The target is the bacterial toxin HicA: MPYKANEILAKLLRAGFIIRRQSGSHIVLRHEDGRQTYVAMHTKDVPTGTFNSILKQAKLTREEFDEL

The starting binder is a nanobody, numbered sequentially along its chain: QVQLVESGGGVVQPGRSLRLSCAASGSISNAINIGWYRQAPGKQRELVASIIIGIDIINYADSVKGRFTISRDNSKNTMYLQMNSLKPEDTAVYYCYAALKTKETGGWTDADDYWGQGTQVTVSS

Backbone model:
Amino acid sequence: MPYKANEILAKLLRAGFIIRRQSGSHIVLRHEDGRQTYVAMHTKDVPTGTFNSILKQAKLTREEFDEL
Amino acid sequence: QVQLVESGGGVVQPGRSLRLSCAASGSISNAINIGWYRQAPGKQRELVASIIIGIDIINYADSVKGRFTISRDNSKNTMYLQMNSLKPEDTAVYYCYAALKTKETGGWTDADDYWGQGTQVTVSS
């Protein structure tokens, strides 16, 4: 089931990422261990390729992310 | 330099309410993110509630949804956490957090993060 951007953001915040930069609805998040990822906040479901890129940058498996 | 100071913590019985306040020594009207985190003994710090300003998204931990409410008053440079129906598992040190704008370059806003020193909330029968 696809995730909405708000759901992805909420899970990244629970994983310890914090907002580093913002441009309108575009948010850069970083973790104190140096991981960084990017989320564009829209009301629609995040495309699968974009979601996979977010996870890859955050160094999270899908399984880990689902459990957040 | 902005300082965040939490208040309102204490020892309460289960089912009771507390309201935490976080006073800032400077303006928080330029924040891009504000929130409350907590850390119980032996656990990692976890998000309780967060507001992403500018897009007005409010996030709560699943464990506190329906019981806790985050808010702020920019005219008083203060953010709040109303905690209702408290449970023993809410016992933790609670920290307020703000990401305050530093500069804008090319349409992007950078921010620095600020943390309070924490206030203890203990829920015990």

All structures and binding effects described here are computed, and none has been measured.

The variant I52M/Y97F/G107L scores below the starting design, which remains the template. In that design, I52 of CDR2 rests against the target's hydrophobic L9, I19 and I27. In CDR3, Y97 grazes target I18 and I19, and the G107 backbone hydrogen-bonds to target S23. The variant has no reliable docked position, so the loss cannot be traced to one mutation.

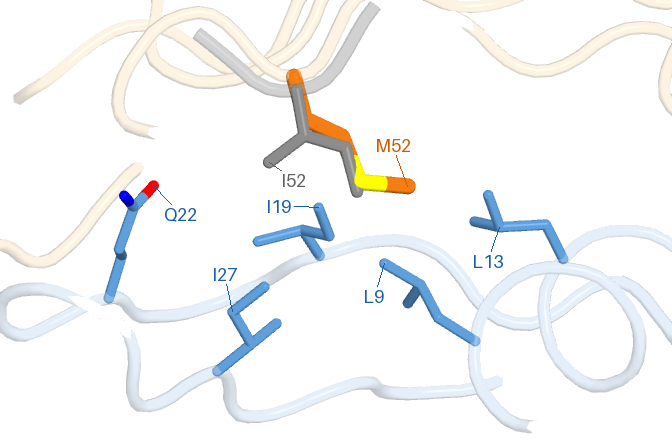
I52M is shown near target L9, L13, I19, Q22 and I27, with the old side chain gray, the new one orange and target residues blue. Only one of the repeated predictions is pictured each time, with dashes for its possible hydrogen bonds; the text goes by what most predictions agree on, which may be fewer bonds.

With D56N/A99V/D113E, computed binding goes up, and this variant becomes the template. Position 56 in CDR2 makes no lasting contact in either form. In CDR3, V99 brushes target I18 as well as the I19 that alanine reached, and E113 lies against I18 as aspartate did. Binder I57 loses its packing on target M41, but the framework gains: Y37 meets target I18 and hydrogen-bonds to the L13 backbone, while L47 reaches target R14. A small change in seating may explain the improvement.

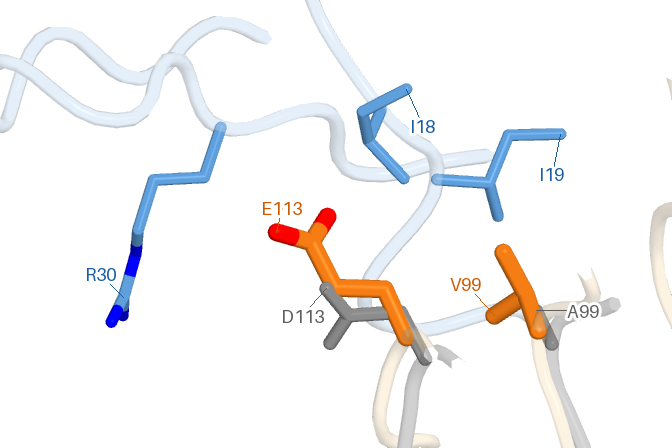
D113E and A99V are shown with target I18, I19 and R30.

G54N/I57Y/T109E scores level with the template and is not kept. In CDR2, N54 adds a hydrogen bond to the target G24 backbone. Y57 covers target N6, L9 and M41 and hydrogen-bonds to N6, where isoleucine made only glancing contact. E109 in CDR3 retains the backbone pairing with target Q22 and adds side-chain contact. These gains bring no net benefit, perhaps because polar groups must give up water to form them.

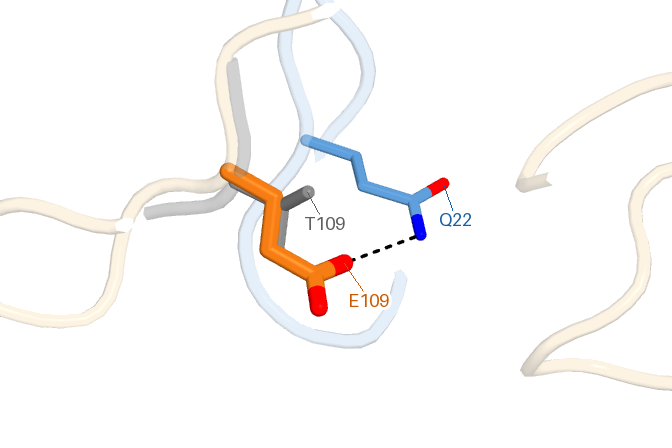
T109E is shown beside target Q22.

Computed binding goes down sharply for N33D/K103G/E113D, and the template stands. Binder N33 in CDR1 had rested on target I19 and E113 on target I18, while K103 in CDR3 had no stable partner. No dependable complex emerges. A charge beside the hydrophobic I19 is a plausible cost, although the other mutations may contribute.

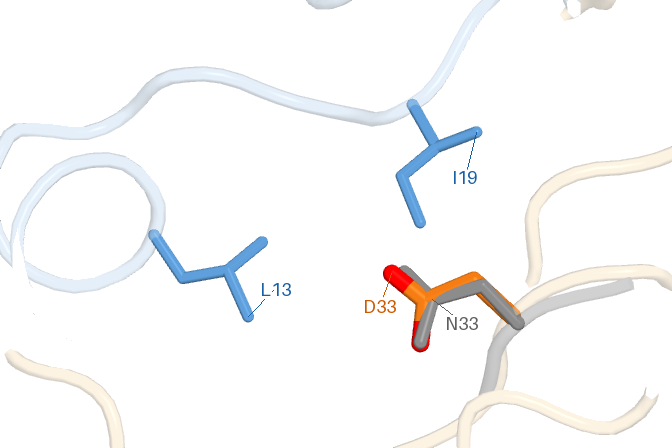
N33D is shown near target L13 and I19, with the variant laid onto the earlier design's pose.

The single mutation S50G scores below the template and is dropped. Binder S50 in CDR2 only skims target L13, yet the glycine variant has no well-defined binding mode. So light a contact hardly explains the result; serine may instead help support the nanobody's own binding surface.

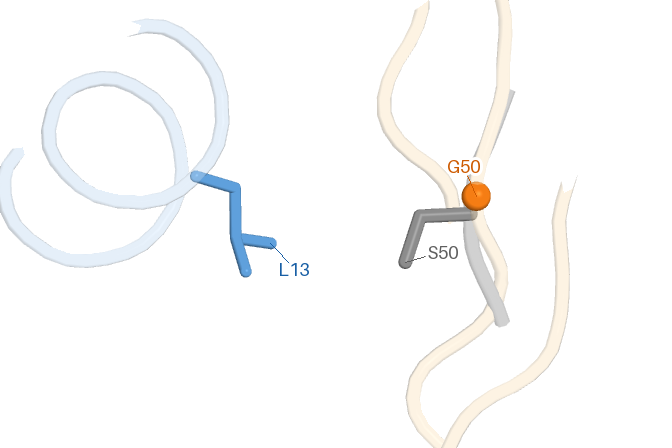
S50G is shown beside target L13.

G107H/W108Q/E113W scores far below the template and is discarded. Binder W108 had spread across target R21, Q22, S23, H26, V28 and Y38, next to the bond from G107 to target S23, while E113 lay on target I18. The variant cannot be placed with confidence. Glutamine lacks tryptophan's broad, flat ring, a likely source of the loss, though all these CDR3 changes arrive together.

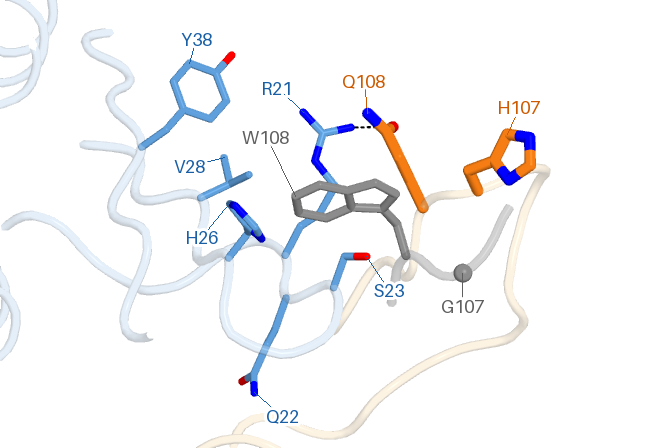
W108Q and G107H are shown with target R21, Q22, S23, H26, V28 and Y38.

For I52L/N59M/T109N, computed binding is essentially unchanged, so the template stays. L52 adds target I27 to the L9 and I19 that isoleucine touched, and M59 in CDR2 extends from target A10 to L9. The extra hydrophobic contact yields no evident gain. N109 preserves the pairing with target Q22, as expected of a bond between backbones.

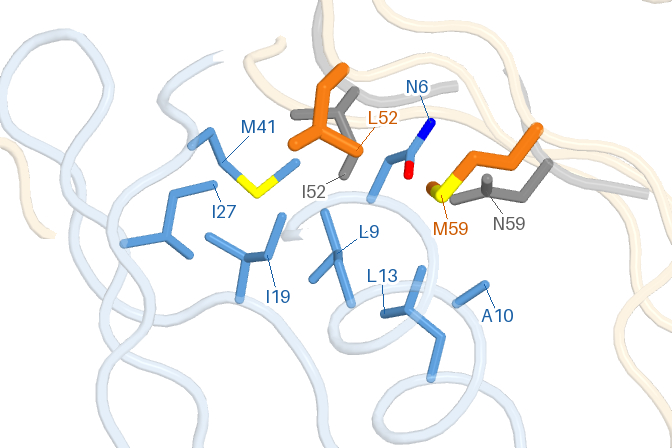
I52L and N59M are shown with target N6, L9, A10, L13, I19, I27 and M41.

I55Y/I57L/D112L scores above the template and replaces it. In CDR2, Y55 covers target I27 as well as the M41 that isoleucine reached, and L57 settles against target N6. In CDR3, L112 gives up aspartate's salt bridge to target R20, although binder E113 bridges to R20 in the new template. Binder I32 gains target I19, I52 trades I19 for L13, and N59 bonds to the target A10 backbone. Binder Y37 and W108 lose their packing on target I18 and Y38, respectively. Fuller burial of hydrophobic surface by CDR2 may outweigh these losses, but no mutation can be credited alone.

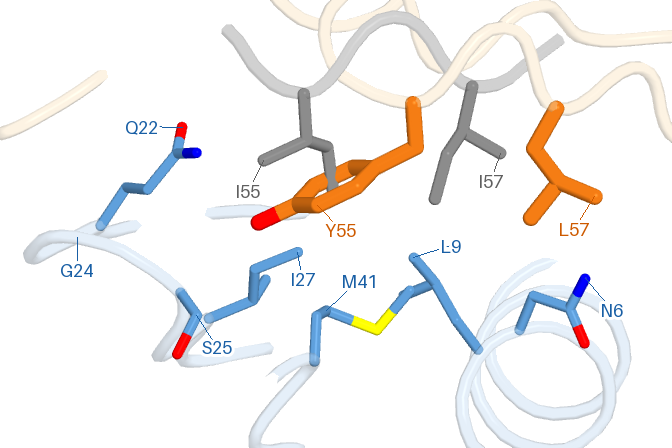
I55Y and I57L are shown with target N6, L9, Q22, G24, S25, I27 and M41.

Under I32Y/Y55N/A111E, computed binding goes down a long way, and the template is retained. Binder I32 in CDR1 had touched target I19, Y55 had covered target I27 and M41, and A111 in CDR3 had paired with the target R20 backbone. The variant finds no convincing placement. Asparagine is a small, polar substitute for the ring at 55, while the larger residues at 32 and 111 might crowd the interface.

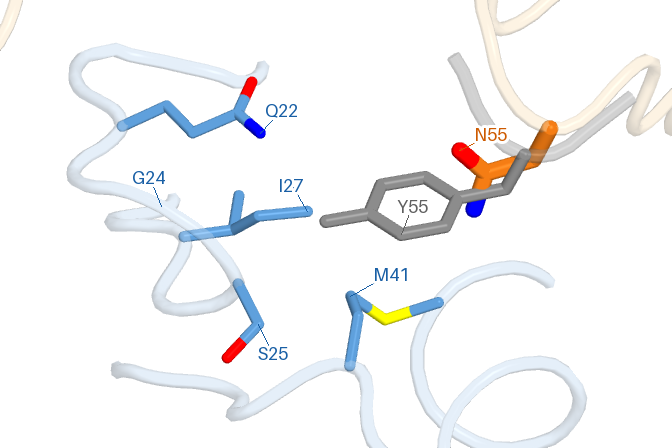
Y55N is shown with target Q22, G24, S25, I27 and M41.

N33Y/G107K/E113N also scores far below the template and is set aside. Y33 reaches target L13 in addition to I19, and K107 keeps the backbone bond to target S23. N113 still lies on target I18 but, being neutral, loses the salt bridge to R20. Binder I32, Y55 and N59 also lose contacts, with target I19, I27 and the A10 backbone respectively. The missing charge and a disturbed fit could both matter.

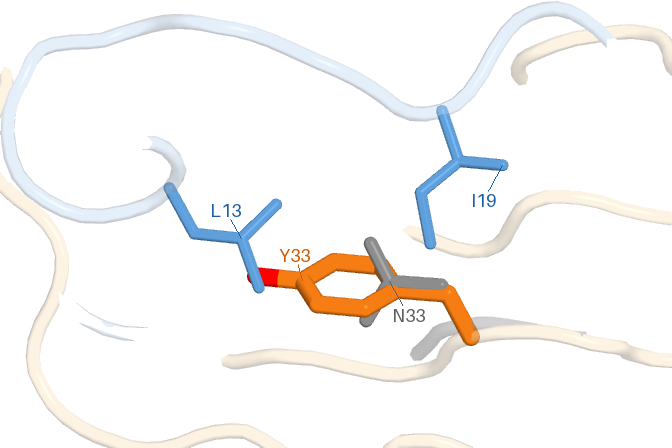
N33Y is shown with target L13 and I19.

I52L/N59W/E113D leaves computed binding about where it was and is not adopted. L52 keeps target L9 but loses L13. W59 rests on target A10 without asparagine's hydrogen bonds to A10 and R14, while binder V99 gains target I19. D113 preserves both the contact with target I18 and the bridge to R20, suggesting that either acidic residue can serve here.

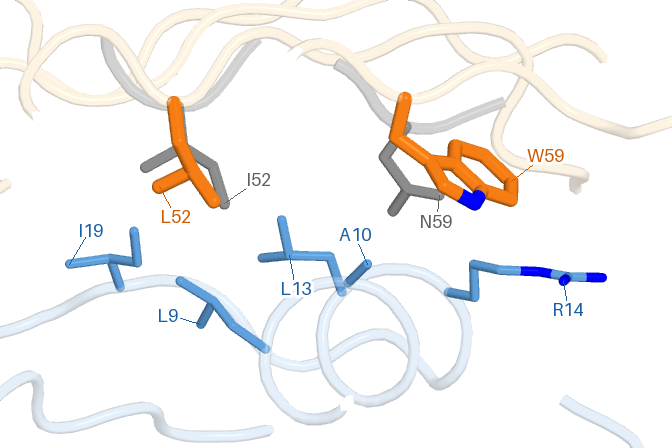
N59W and I52L are shown with target L9, A10, L13, R14 and I19.

The combination L57I/W108Q/A111Q scores well below the template, which carries on unchanged. Binder L57 had met target N6, W108 had covered target R21, Q22, S23 and V28, and A111 had paired with the target R20 backbone. No trustworthy complex results. Since earlier templates tolerated I57, suspicion falls on the CDR3 mutations, each at a position already changed in a poorly scoring variant.

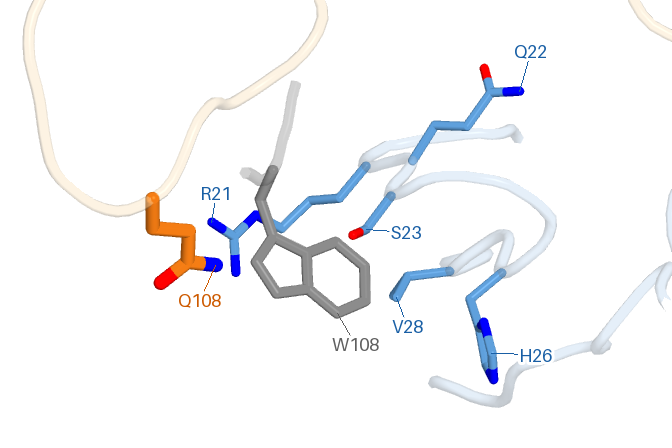
W108Q is shown with target R21, Q22, S23, H26 and V28, with the variant laid onto the earlier design's pose.

Computed binding goes down with Y55N/N59H/G107I, and these mutations are left behind. N55 loses target I27 and scarcely reaches M41. H59 touches target N6 and A10 but lacks asparagine's hydrogen bonds, and binder I52 loses target L13. I107 maintains the backbone bond to target S23. Because other residues were tolerated at 59, the lost cover at 55 or the added bulk at 107 seems the likelier cause.

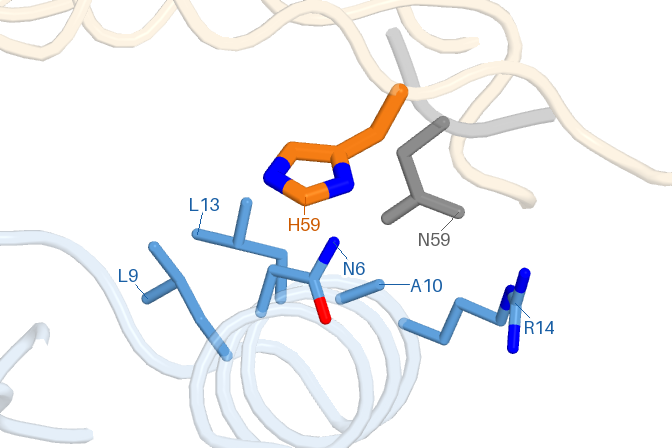
N59H is shown with target N6, L9, A10, L13 and R14.

Y55R scores on a par with the template, so tyrosine stays. Arginine still lies across target I27 and M41 and adds a hydrogen bond to the target G24 backbone, while binder I32 gains target Q22. Its long aliphatic stem can apparently stand in for the ring, implying that this position need not be aromatic.

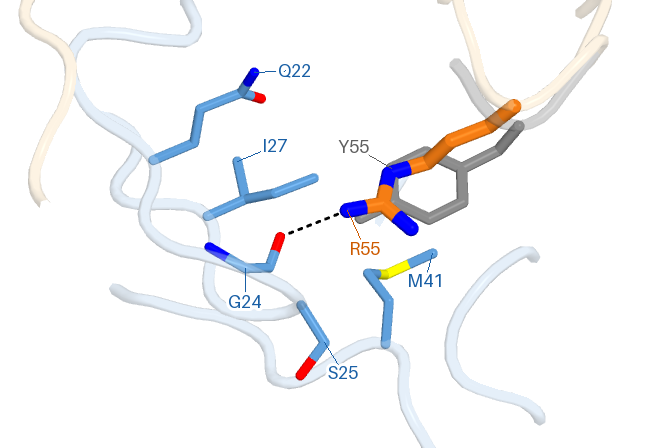
Y55R is shown with target Q22, G24, S25, I27 and M41.

With S50A/Y55M/V99I, computed binding goes down steeply, and the template holds. A50 skims target L13 as serine did, M55 keeps target I27 and M41 and adds S25, and binder I52 regains target I19. I99 presses on target I18, which valine only brushed, while binder E113 loses both I18 and its bridge to target R20. The larger residue at 99 may displace E113, though removing the hydroxyl at 50 could also be costly.

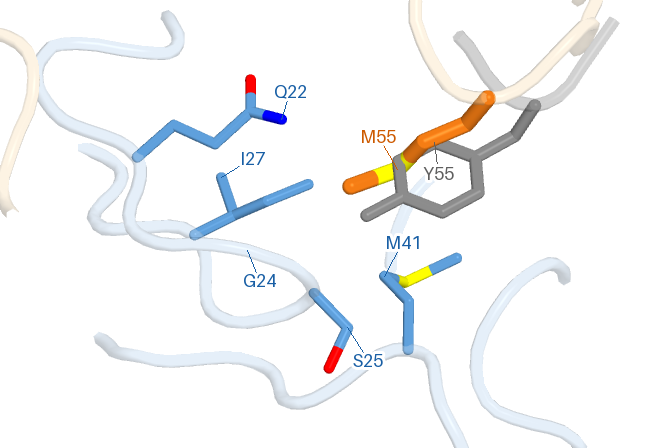
Y55M is shown with target Q22, G24, S25, I27 and M41.

I52T scores above the template and is carried forward. Isoleucine had sat against target L9 and L13, whereas the smaller threonine touches L9, L13 and I19 only lightly. Binder L57 shifts from target N6 to A10. The gain belongs to this mutation, but the contacts do not readily explain it; less bulk may let CDR2 sit more comfortably against the target helix.

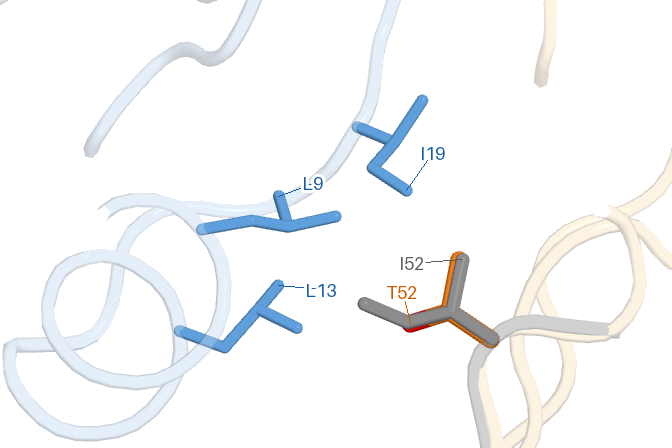
I52T is shown with target L9, L13 and I19.

The best design overall combines I52T/I55Y/D56N/I57L/A99V/D112L/D113E. It scores far above the start, with moderate confidence in its predicted interface. Its sequence is: QVQLVESGGGVVQPGRSLRLSCAASGSISNAINIGWYRQAPGKQRELVASITIGYNLINYADSVKGRFTISRDNSKNTMYLQMNSLKPEDTAVYYCYAVLKTKETGGWTDALEYWGQGTQVTVSS

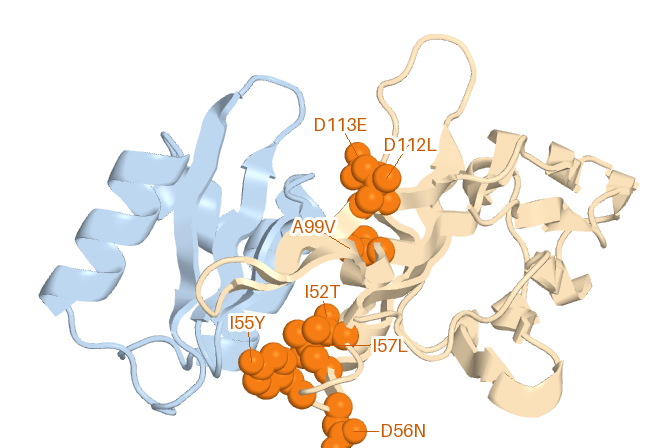
The whole final complex is shown with the target pale blue, the binder pale orange and the side chains that differ from the start as orange spheres.

The predictions favor a binder whose CDR3 runs along the target strand from I18 to S23. Binder positions 109 and 111 pair with the backbone of target Q22 and R20, and 107 bonds to S23. Position 109 accepts several polar side chains, whereas glycine at 107 and alanine at 111 appear preferable to larger residues. W108 supplies a broad ring over target R21, Q22, S23 and V28, and acidic residues at 110 and 113 complement target R21 and R20.

Over the target's hydrophobic surface, the predictions favor fit more than added bulk. Binder I32, N33 and V99 surround target I19, L47 meets target L13 and R14, and L57 rests on target L9 and A10. A modest threonine suits 52, tyrosine or arginine at 55 covers target I27 and M41, and N59 offers useful-looking but replaceable hydrogen bonds to target A10 and R14. The clearest single change to avoid is glycine in place of binder S50. On the weaker evidence of combined mutations, it is also best to avoid replacing N33 or W108, enlarging 107 or 111, placing asparagine at 55, or removing the negative charge at 113.